# A minibinder for a Bacteroidota endonuclease domain-containing protein

The starting design is a 65-residue minibinder with three helices. It lays the first and third against a largely hydrophobic surface of its target, an endonuclease domain-containing protein from Bacteroidota.

Target sequence: MKNNQVDGYKFRRQHPINIYIADFYCHKLKLVIEIDRAYHLAEEQQVLDKERTATIEFQGLQVIRFTNEEVLLKLPEVINKIKEFITSVS

Starting design: MSPKNIKAIIKYLGIAINVLVNGGSITEEEAEEEMAEIEKEEEESEEVKQLRKQAKKVAKEILSS

Predicted starting complex, target first:
């Protein structure tokens, strides 16, 4: 049994939520993290992404999205945004 | 086309997130070992190489205290 300290969150990769598979999921935070592929160029894909987000949020989960480029080029900023979310809800 | 980058992105980001939220129970050496495993498994475009460098830096900054 582990104590809850500053650390202690578990993020699961490729976690199923409804009909979708979330890139990252943390149950304790009720948080989904999604990495948007740079290939979401068509309007049809944008509509599907909105429906995906709405479905996940209806489950009582929050969604944070980053693009491929943000992670590839600005990883420290991505990690800081995740940290800020965690501190804001803790 | 970029499926290879996407897999590497998720793996390196996953290590960085784990370091962020479990830094008290993971060492810098363990994080680097996981990154070395990714390097073996994935083709590394220049973008992925830069991501790996960023992930090592983020892990070092968080784990060095």
């Amino acid at each position: 049994m582990k104590n809850n300290q500053v650390d202690g969150y578990k993020f699961r990769r490729q976690h199923p939520i409804n009909i979708y598979i979330a890139d990252f999921y943390c149950h304790k935070l009720k948080l989904v993290i999604e990495i948007d592929r740079a290939y979401h160029l068509a309007e049809e894909q944008q509509v599907l992404d909105k429906e995906r987000t709405a479905t996940i949020e209806f489950q009582g989960l929050q969604v944070i999205r980053f693009t491929n480029e943000e992670v590839l080029l600005k990883l420290p900023e991505v990690i800081n945004k995740i940290k800020e979310f965690i501190t804001s809800v803790s | 086309m970029s499926p290879k980058n996407i897999k590497a992105i998720i793996k390196y980001l996953g290590i960085a997130i784990n370091v962020l939220v479990n830094g008290g129970s993971i060492t810098e050496e363990e994080a680097e070992e996981e990154m070395a495993e990714i390097e073996k498994e994935e083709e590394e475009s220049e973008e992925v190489k830069q991501l790996r460098k960023q992930a090592k830096k983020v892990a070092k900054e968080i784990l060095s205290s």

Along binder helix 1, residues I9, L13, I17, L20 and V21 cover a patch that includes target F11, F24, V71, I79 and I82. From helix 3, binder L51, Q54 and V58 gather around target L75.

Each step makes substitutions in the template, meaning the best binder so far. All structures and effects come from calculations on the interface, with nothing measured in the laboratory.

## Step 1: G24→R and Q54→F

Binder loop residue G24 grazes target D7, while Q54 in helix 3 hydrogen-bonds to the backbone of target L72 and L75. What do arginine and phenylalanine do here?

They bring a large predicted loss, and the binder can no longer be placed reliably. Phenylalanine cannot make glutamine's side-chain hydrogen bonds, which may contribute, but its effect cannot be separated from the arginine's.

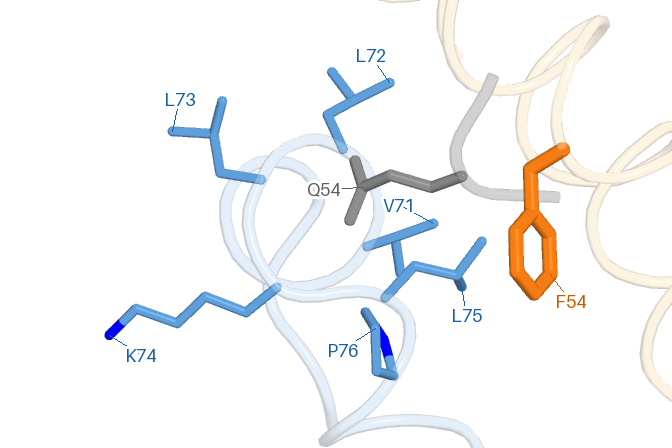
Binder Q54→F near target L72 and L75, with the old side chain gray, the new one orange and target residues blue. Only one of the repeated predictions is pictured each time, with dashes for its possible hydrogen bonds; the text follows the consensus of the predictions, so the two can differ.

## Step 2: I9→L, K11→N and G24→S

In binder helix 1, I9 rests against target N68, V71 and L72, and K11 hardly reaches target R13. Binder G24 skims target D7. How do leucine, asparagine and serine compare?

The calculation favors them, and all three enter the template. L9 keeps the same partners, N11 hydrogen-bonds to target R13, and S24 bonds to target D7 and, through its backbone, Q5. Binder E34 also gains a salt bridge with target R13. Removing lysine's positive charge may make that arginine easier to approach, though no substitution can take sole credit.

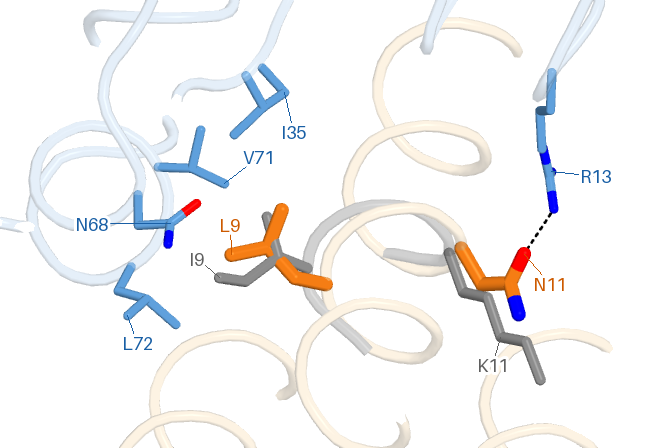
Binder I9→L and K11→N with target R13, N68, V71 and L72.

## Step 3: M1→L and E34→S

The binder's first residue, M1, now lies on target L72, and E34 in helix 2 pairs with target R13. What follows from a branched side chain at the terminus and a short, neutral one in the helix?

The predicted effect is strongly negative. L1 only brushes target N68 and L72, S34 has no lasting partner, and binder S24 loses a hydrogen bond to target D7. These losses may add up to more than any one would cost.

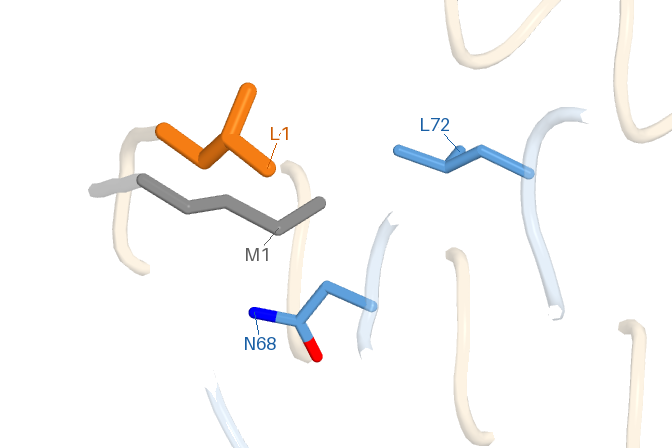
Binder M1→L beside target N68 and L72.

## Step 4: L9→I, I10→K and I17→L

Along binder helix 1, L9 meets target N68, V71 and L72; I10 meets target D23, F24 and I35; and I17 meets target F11, F24 and I82. How does this face take two isomer swaps and a charge?

The prediction is about the same, so the template stays. I9 and L17 retain their partners, while K10 exchanges hydrophobic packing for a salt bridge with target D23, perhaps an even trade. Binder E34's salt bridge is among the contacts lost, suggesting that it is not essential.

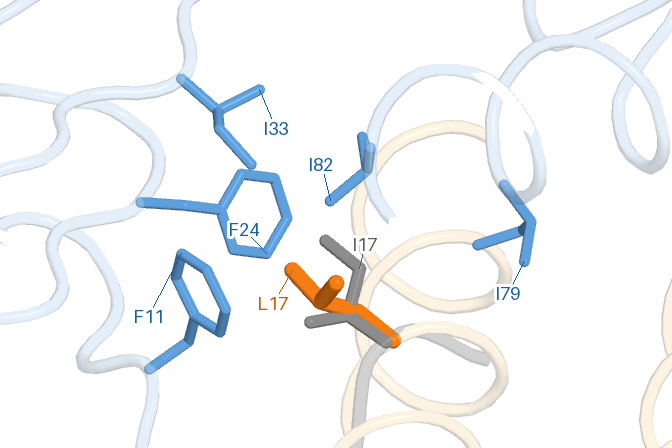
Binder I17→L among target F11, F24 and I82.

## Step 5: L13→I, L20→T and E34→R

Binder L13 sits against target F24, I35 and V71. Further along helix 1, L20 touches target V6, I79, I82 and K83, while binder E34 pairs with target R13. What happens when both leucines change and the charge is reversed?

By the model, this variant is far less likely to bind, and no dependable arrangement emerges. Branching close to the backbone may fit the leucine sites poorly, and arginine may repel target R13.

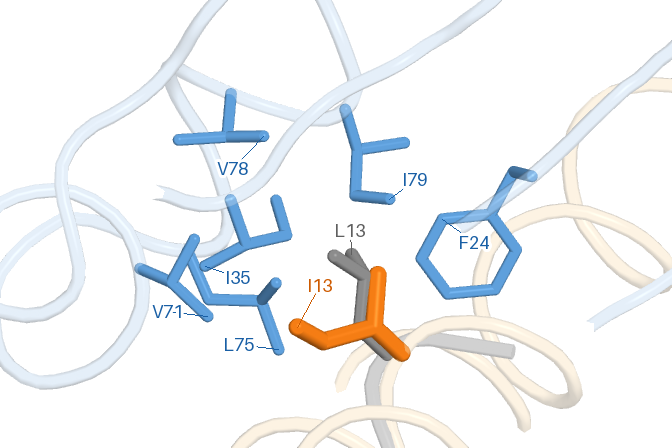
Binder L13→I facing target F24, I35 and V71.

## Step 6: N18→D and V21→T

Near the end of binder helix 1, N18 has no regular partner. V21 leans on target Y9 and F11 and shares a backbone hydrogen bond with target G8. How do an acid and a hydroxyl fare?

The result is a predicted gain, and both join the template. D18 forms a salt bridge with target R13. T21 keeps valine's contacts and adds hydrogen bonds to the backbone of target Y9, while binder N22 shifts its bonding from target Y9 to D7. Threonine plausibly suits this edge because it is shaped like valine yet can bond to exposed backbone. Either substitution could supply the gain.

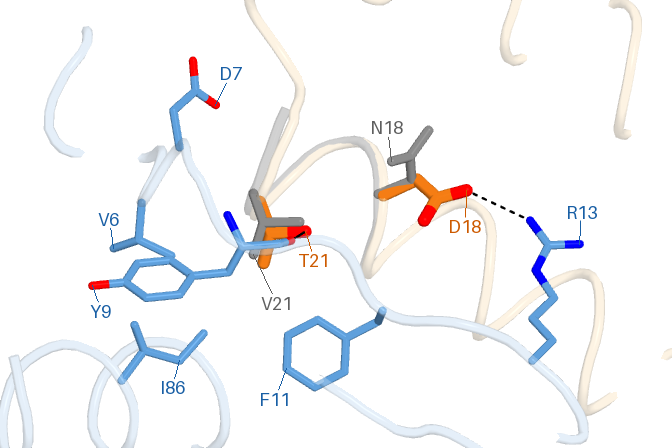
Binder V21→T and N18→D with target Y9, F11 and R13.

## Step 7: M1→P, I10→K and G23→P

Binder M1 touches target L72, I10 covers target D23, F24 and I35, and the backbone of loop residue G23 bonds to target D7. What do two prolines and a lysine change?

The predicted effect is neutral. P1 makes only glancing contact, and K10 pairs with target D23. P23, which lacks a backbone NH, rests on target Q5 and D7. That packing may offset the backbone hydrogen bonds lost from binder residues 22 to 24.

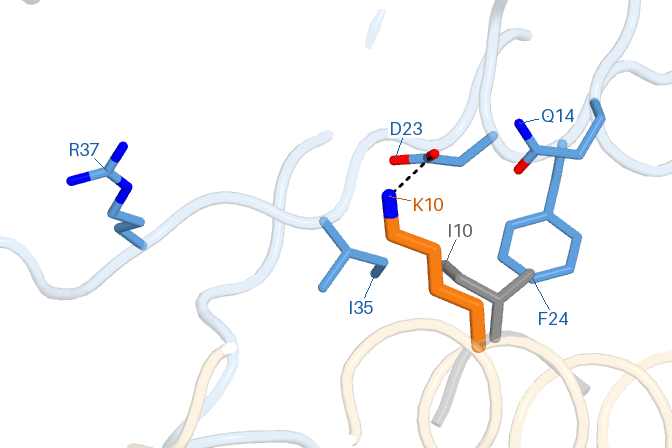
Binder I10→K near target D23, F24 and I35.

## Step 8: M1→P and Q54→R

Binder M1 lies against target L72, and Q54 bonds to the backbone of target L72 and L75. How does the terminal proline combine with a longer, charged residue in helix 3?

The pair is strongly disfavored by the calculation, which leaves the binder's position uncertain. Since P1 is tolerated in step 7, suspicion might fall on arginine or the combination, but there are no contacts to settle it.

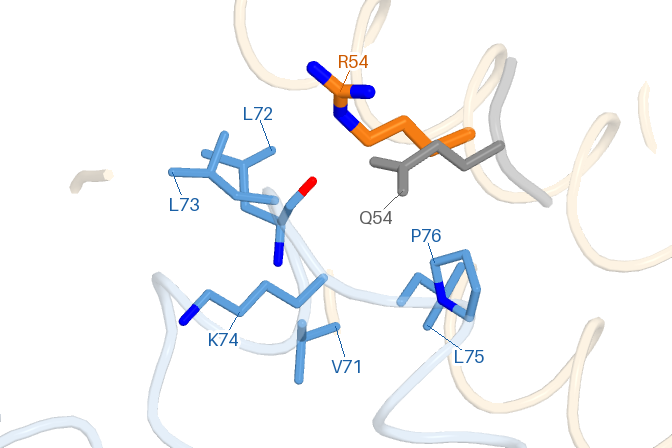
Binder Q54→R alongside target L72, K74 and L75.

## Step 9: G23→P and Q54→R

Binder G23 bonds to target D7, and binder Q54 to the backbone of target L72 and L75. What if the arginine accompanies the loop proline instead?

The calculation finds little difference from the template. R54 keeps the bond to target L72 and still lies on L75, while P23 again trades the loop's backbone bonds for packing. Arginine can donate hydrogen bonds as glutamine does, and alone it does not explain step 8.

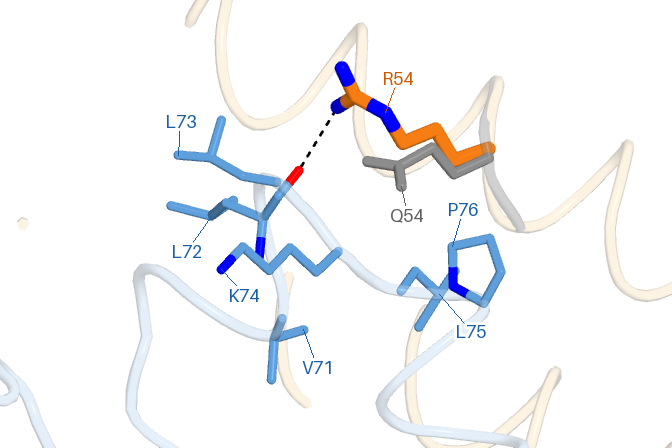
Binder Q54→R with target residues V71 through P76.

## Step 10: E47→A and Q54→R

In binder helix 3, E47 leans on target L72, whose backbone also accepts a bond from binder Q54. Does it matter if one side chain shrinks and the other grows?

There is no clear predicted gain or loss. A47 still reaches target L72, and R54 bonds to that residue's backbone while touching target L73 and L75. Glutamate's charge appears unnecessary for this contact.

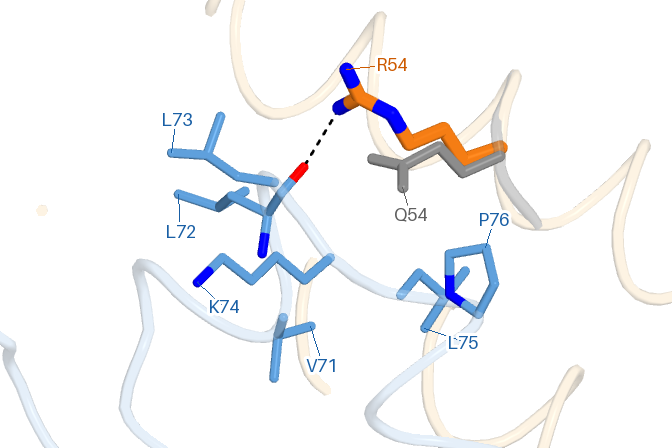
Binder Q54→R next to target L72, L73 and L75.

## Step 11: I6→M and I10→K

Early in binder helix 1, I6 contacts target R37, and I10 contacts target D23, F24 and I35. What comes of longer, more flexible side chains?

By the model, binding is about as likely as before. M6 moves to target N68, and K10 pairs with target D23. Binder M1 gains a backbone bond to target R37 as N11 loses its bond to target R13, so the changes may cancel.

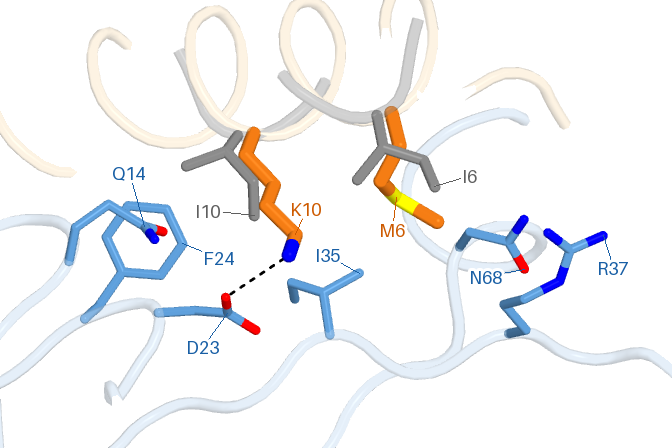
Binder I10→K and I6→M with target D23, F24, R37 and N68.

## Step 12: L9→Y, A16→Y and L51→I

Binder L9 in helix 1 and L51 in helix 3 both press on target V71 and L72, while binder A16 meets target I79. How does this region respond to two aromatic rings and an isomer swap?

The predicted loss is large, with no trustworthy placement of the binder. The tyrosines may crowd closely fitted helices, although isoleucine could also contribute.

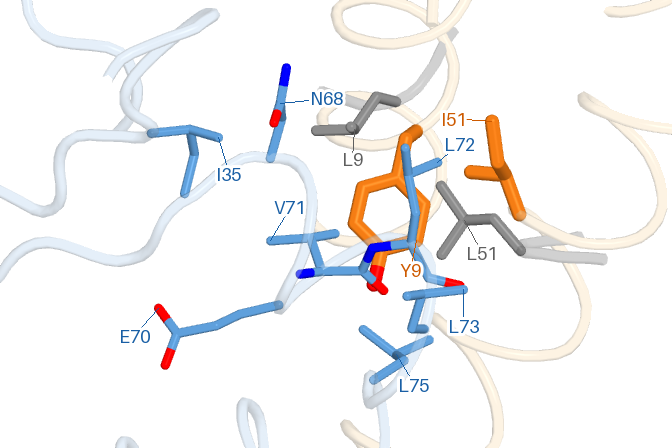
Binder L9→Y and L51→I, overlaid on the template's pose, near target N68, V71, L72 and L75.

## Step 13: M1→P, I10→K and E47→A

Binder M1 and E47 both touch target L72, and binder I10 lies across target D23, F24 and I35. What do these familiar substitutions do together?

They are neither favored nor disfavored. A47 holds on to target L72, whereas P1 just skims target N68. K10 makes its salt bridge with target D23, possibly compensating for lost packing and for binder N11's lost bond to target R13.

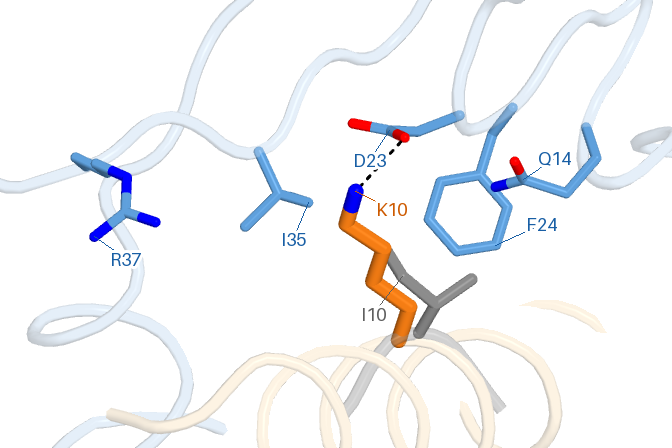
Binder I10→K among target Q14, D23, F24 and I35.

## Step 14: P3→A and A55→V

Binder P3, at the start of helix 1, makes no persistent target contact, and A55 in helix 3 only grazes target L75. What is the effect of alanine and valine?

The prediction hardly moves. A3 remains without a partner, and V55 settles against target L75. However, binder Q54 loses its bond to that leucine and V58 leaves target P76, suggesting that the added bulk merely redistributes contact.

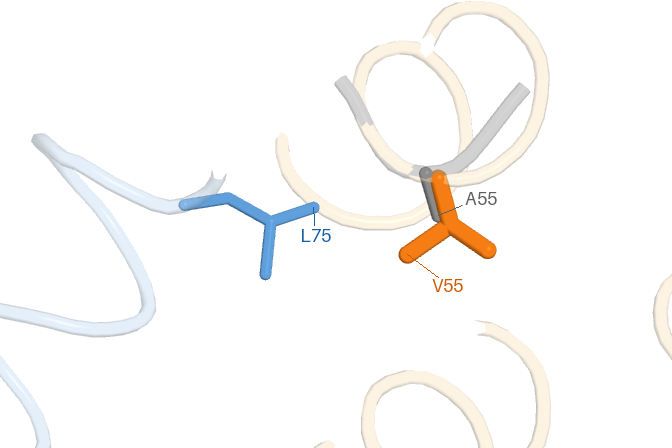
Binder A55→V beside target L75.

## Step 15: M1→P and G23→P

Binder M1 rests on target L72, and the backbone of binder G23 bonds to target D7. How do the prolines behave without the lysine of step 7?

The predicted effect is again neutral. P1 meets target N68, P23 meets target Q5 and D7, and binder A16 and T21 gain contact with target L75 and V6, respectively. New packing seems to balance the loop's lost backbone bonds.

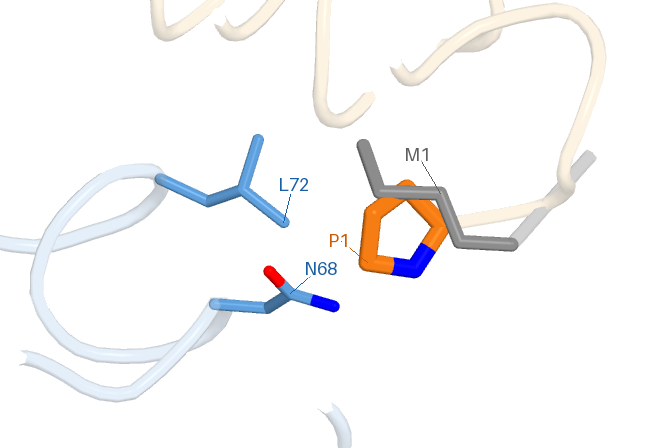
Binder M1→P near target N68 and L72.

## Step 16: I10→K and S65→Q

Binder I10 covers target D23, F24 and I35, while the C-terminal S65 brushes target M1 and K2. What happens with lysine in the helix and a longer side chain at the tail?

The calculation puts the variant level with the template. Q65 reaches target N4, and K10 pairs with target D23 as binder N11 loses its bond to target R13. A contact between chain ends may be too mobile to add much.

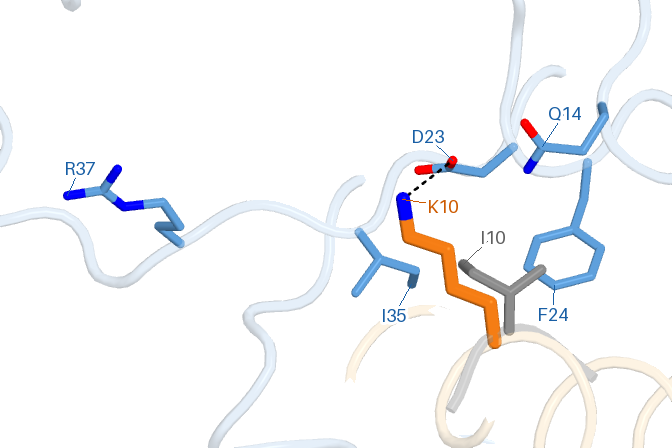
Binder I10→K with target D23, F24, I35 and R37.

## Step 17: I15→Q, N22→H and A55→F

Binder I15 in helix 1 lightly touches target R13, the backbone of loop residue N22 bonds to target D7, and A55 skims target L75. How do glutamine and two rings fit?

The variant is strongly disfavored by the calculation. All three new residues make only faint contact. Binder L20 comes away from target I79 and I82, and T21 loses its backbone bond to target Y9, despite new contacts from binder L9 and E61. Phenylalanine may shift the binder where the smaller valine is tolerated, or histidine may disturb the loop.

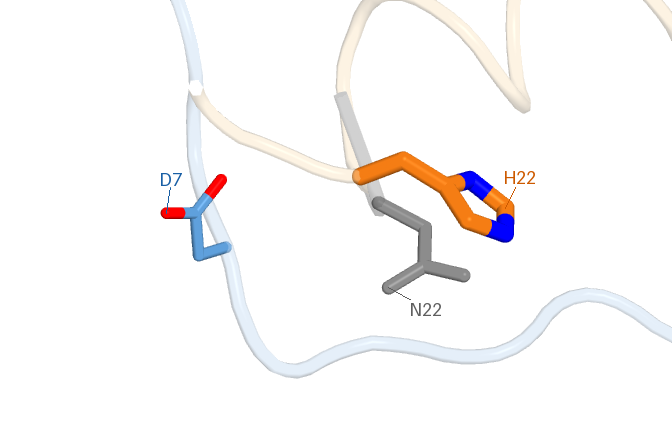
Binder N22→H beside target D7.

## What this target wants from a binder

The best design overall is the template from step 6, carrying I9→L, K11→N, N18→D, V21→T and G24→S. It is favored over the start, and its interface is predicted with confidence.

Final design: MSPKNIKALINYLGIAIDVLTNGSSITEEEAEEEMAEIEKEEEESEEVKQLRKQAKKVAKEILSS

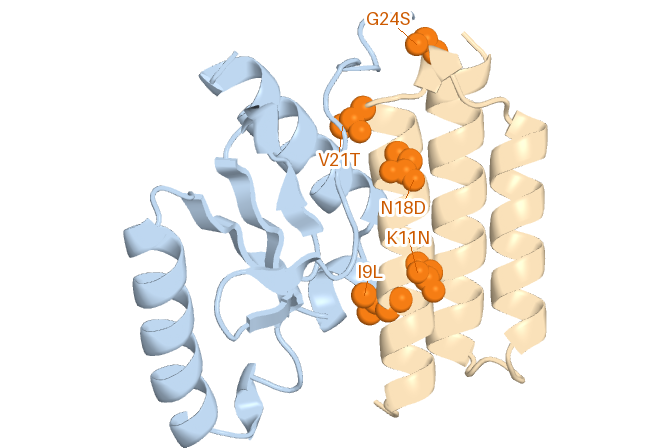
The whole final complex, with the target pale blue, the binder pale orange and side chains that differ from the start as orange spheres.

The predictions favor an aliphatic face made of binder L9, L13, A16, I17 and L20, supported by L51 and V58, over the target's F11, F24 and the hydrophobic residues from V71 to I82. Beside it, binder position 54 appears to suit a hydrogen-bond donor directed at the backbone of target L72.

At the rim, they favor polar partners: binder N11, D18 and E34 around target R13, threonine at position 21 against target Y9, and a loop at positions 22 to 24 that bonds to target Q5 and D7. Lysine at binder position 10, proline at 23 and alanine at 47 are tolerated without predicted gain.

The predictions argue against aromatic bulk at binder positions 9, 16, 54 and 55, replacing the leucines at 13 and 20, and removing the acid at 34. Each of these warnings comes from substitutions made in groups, so none is established for a single position.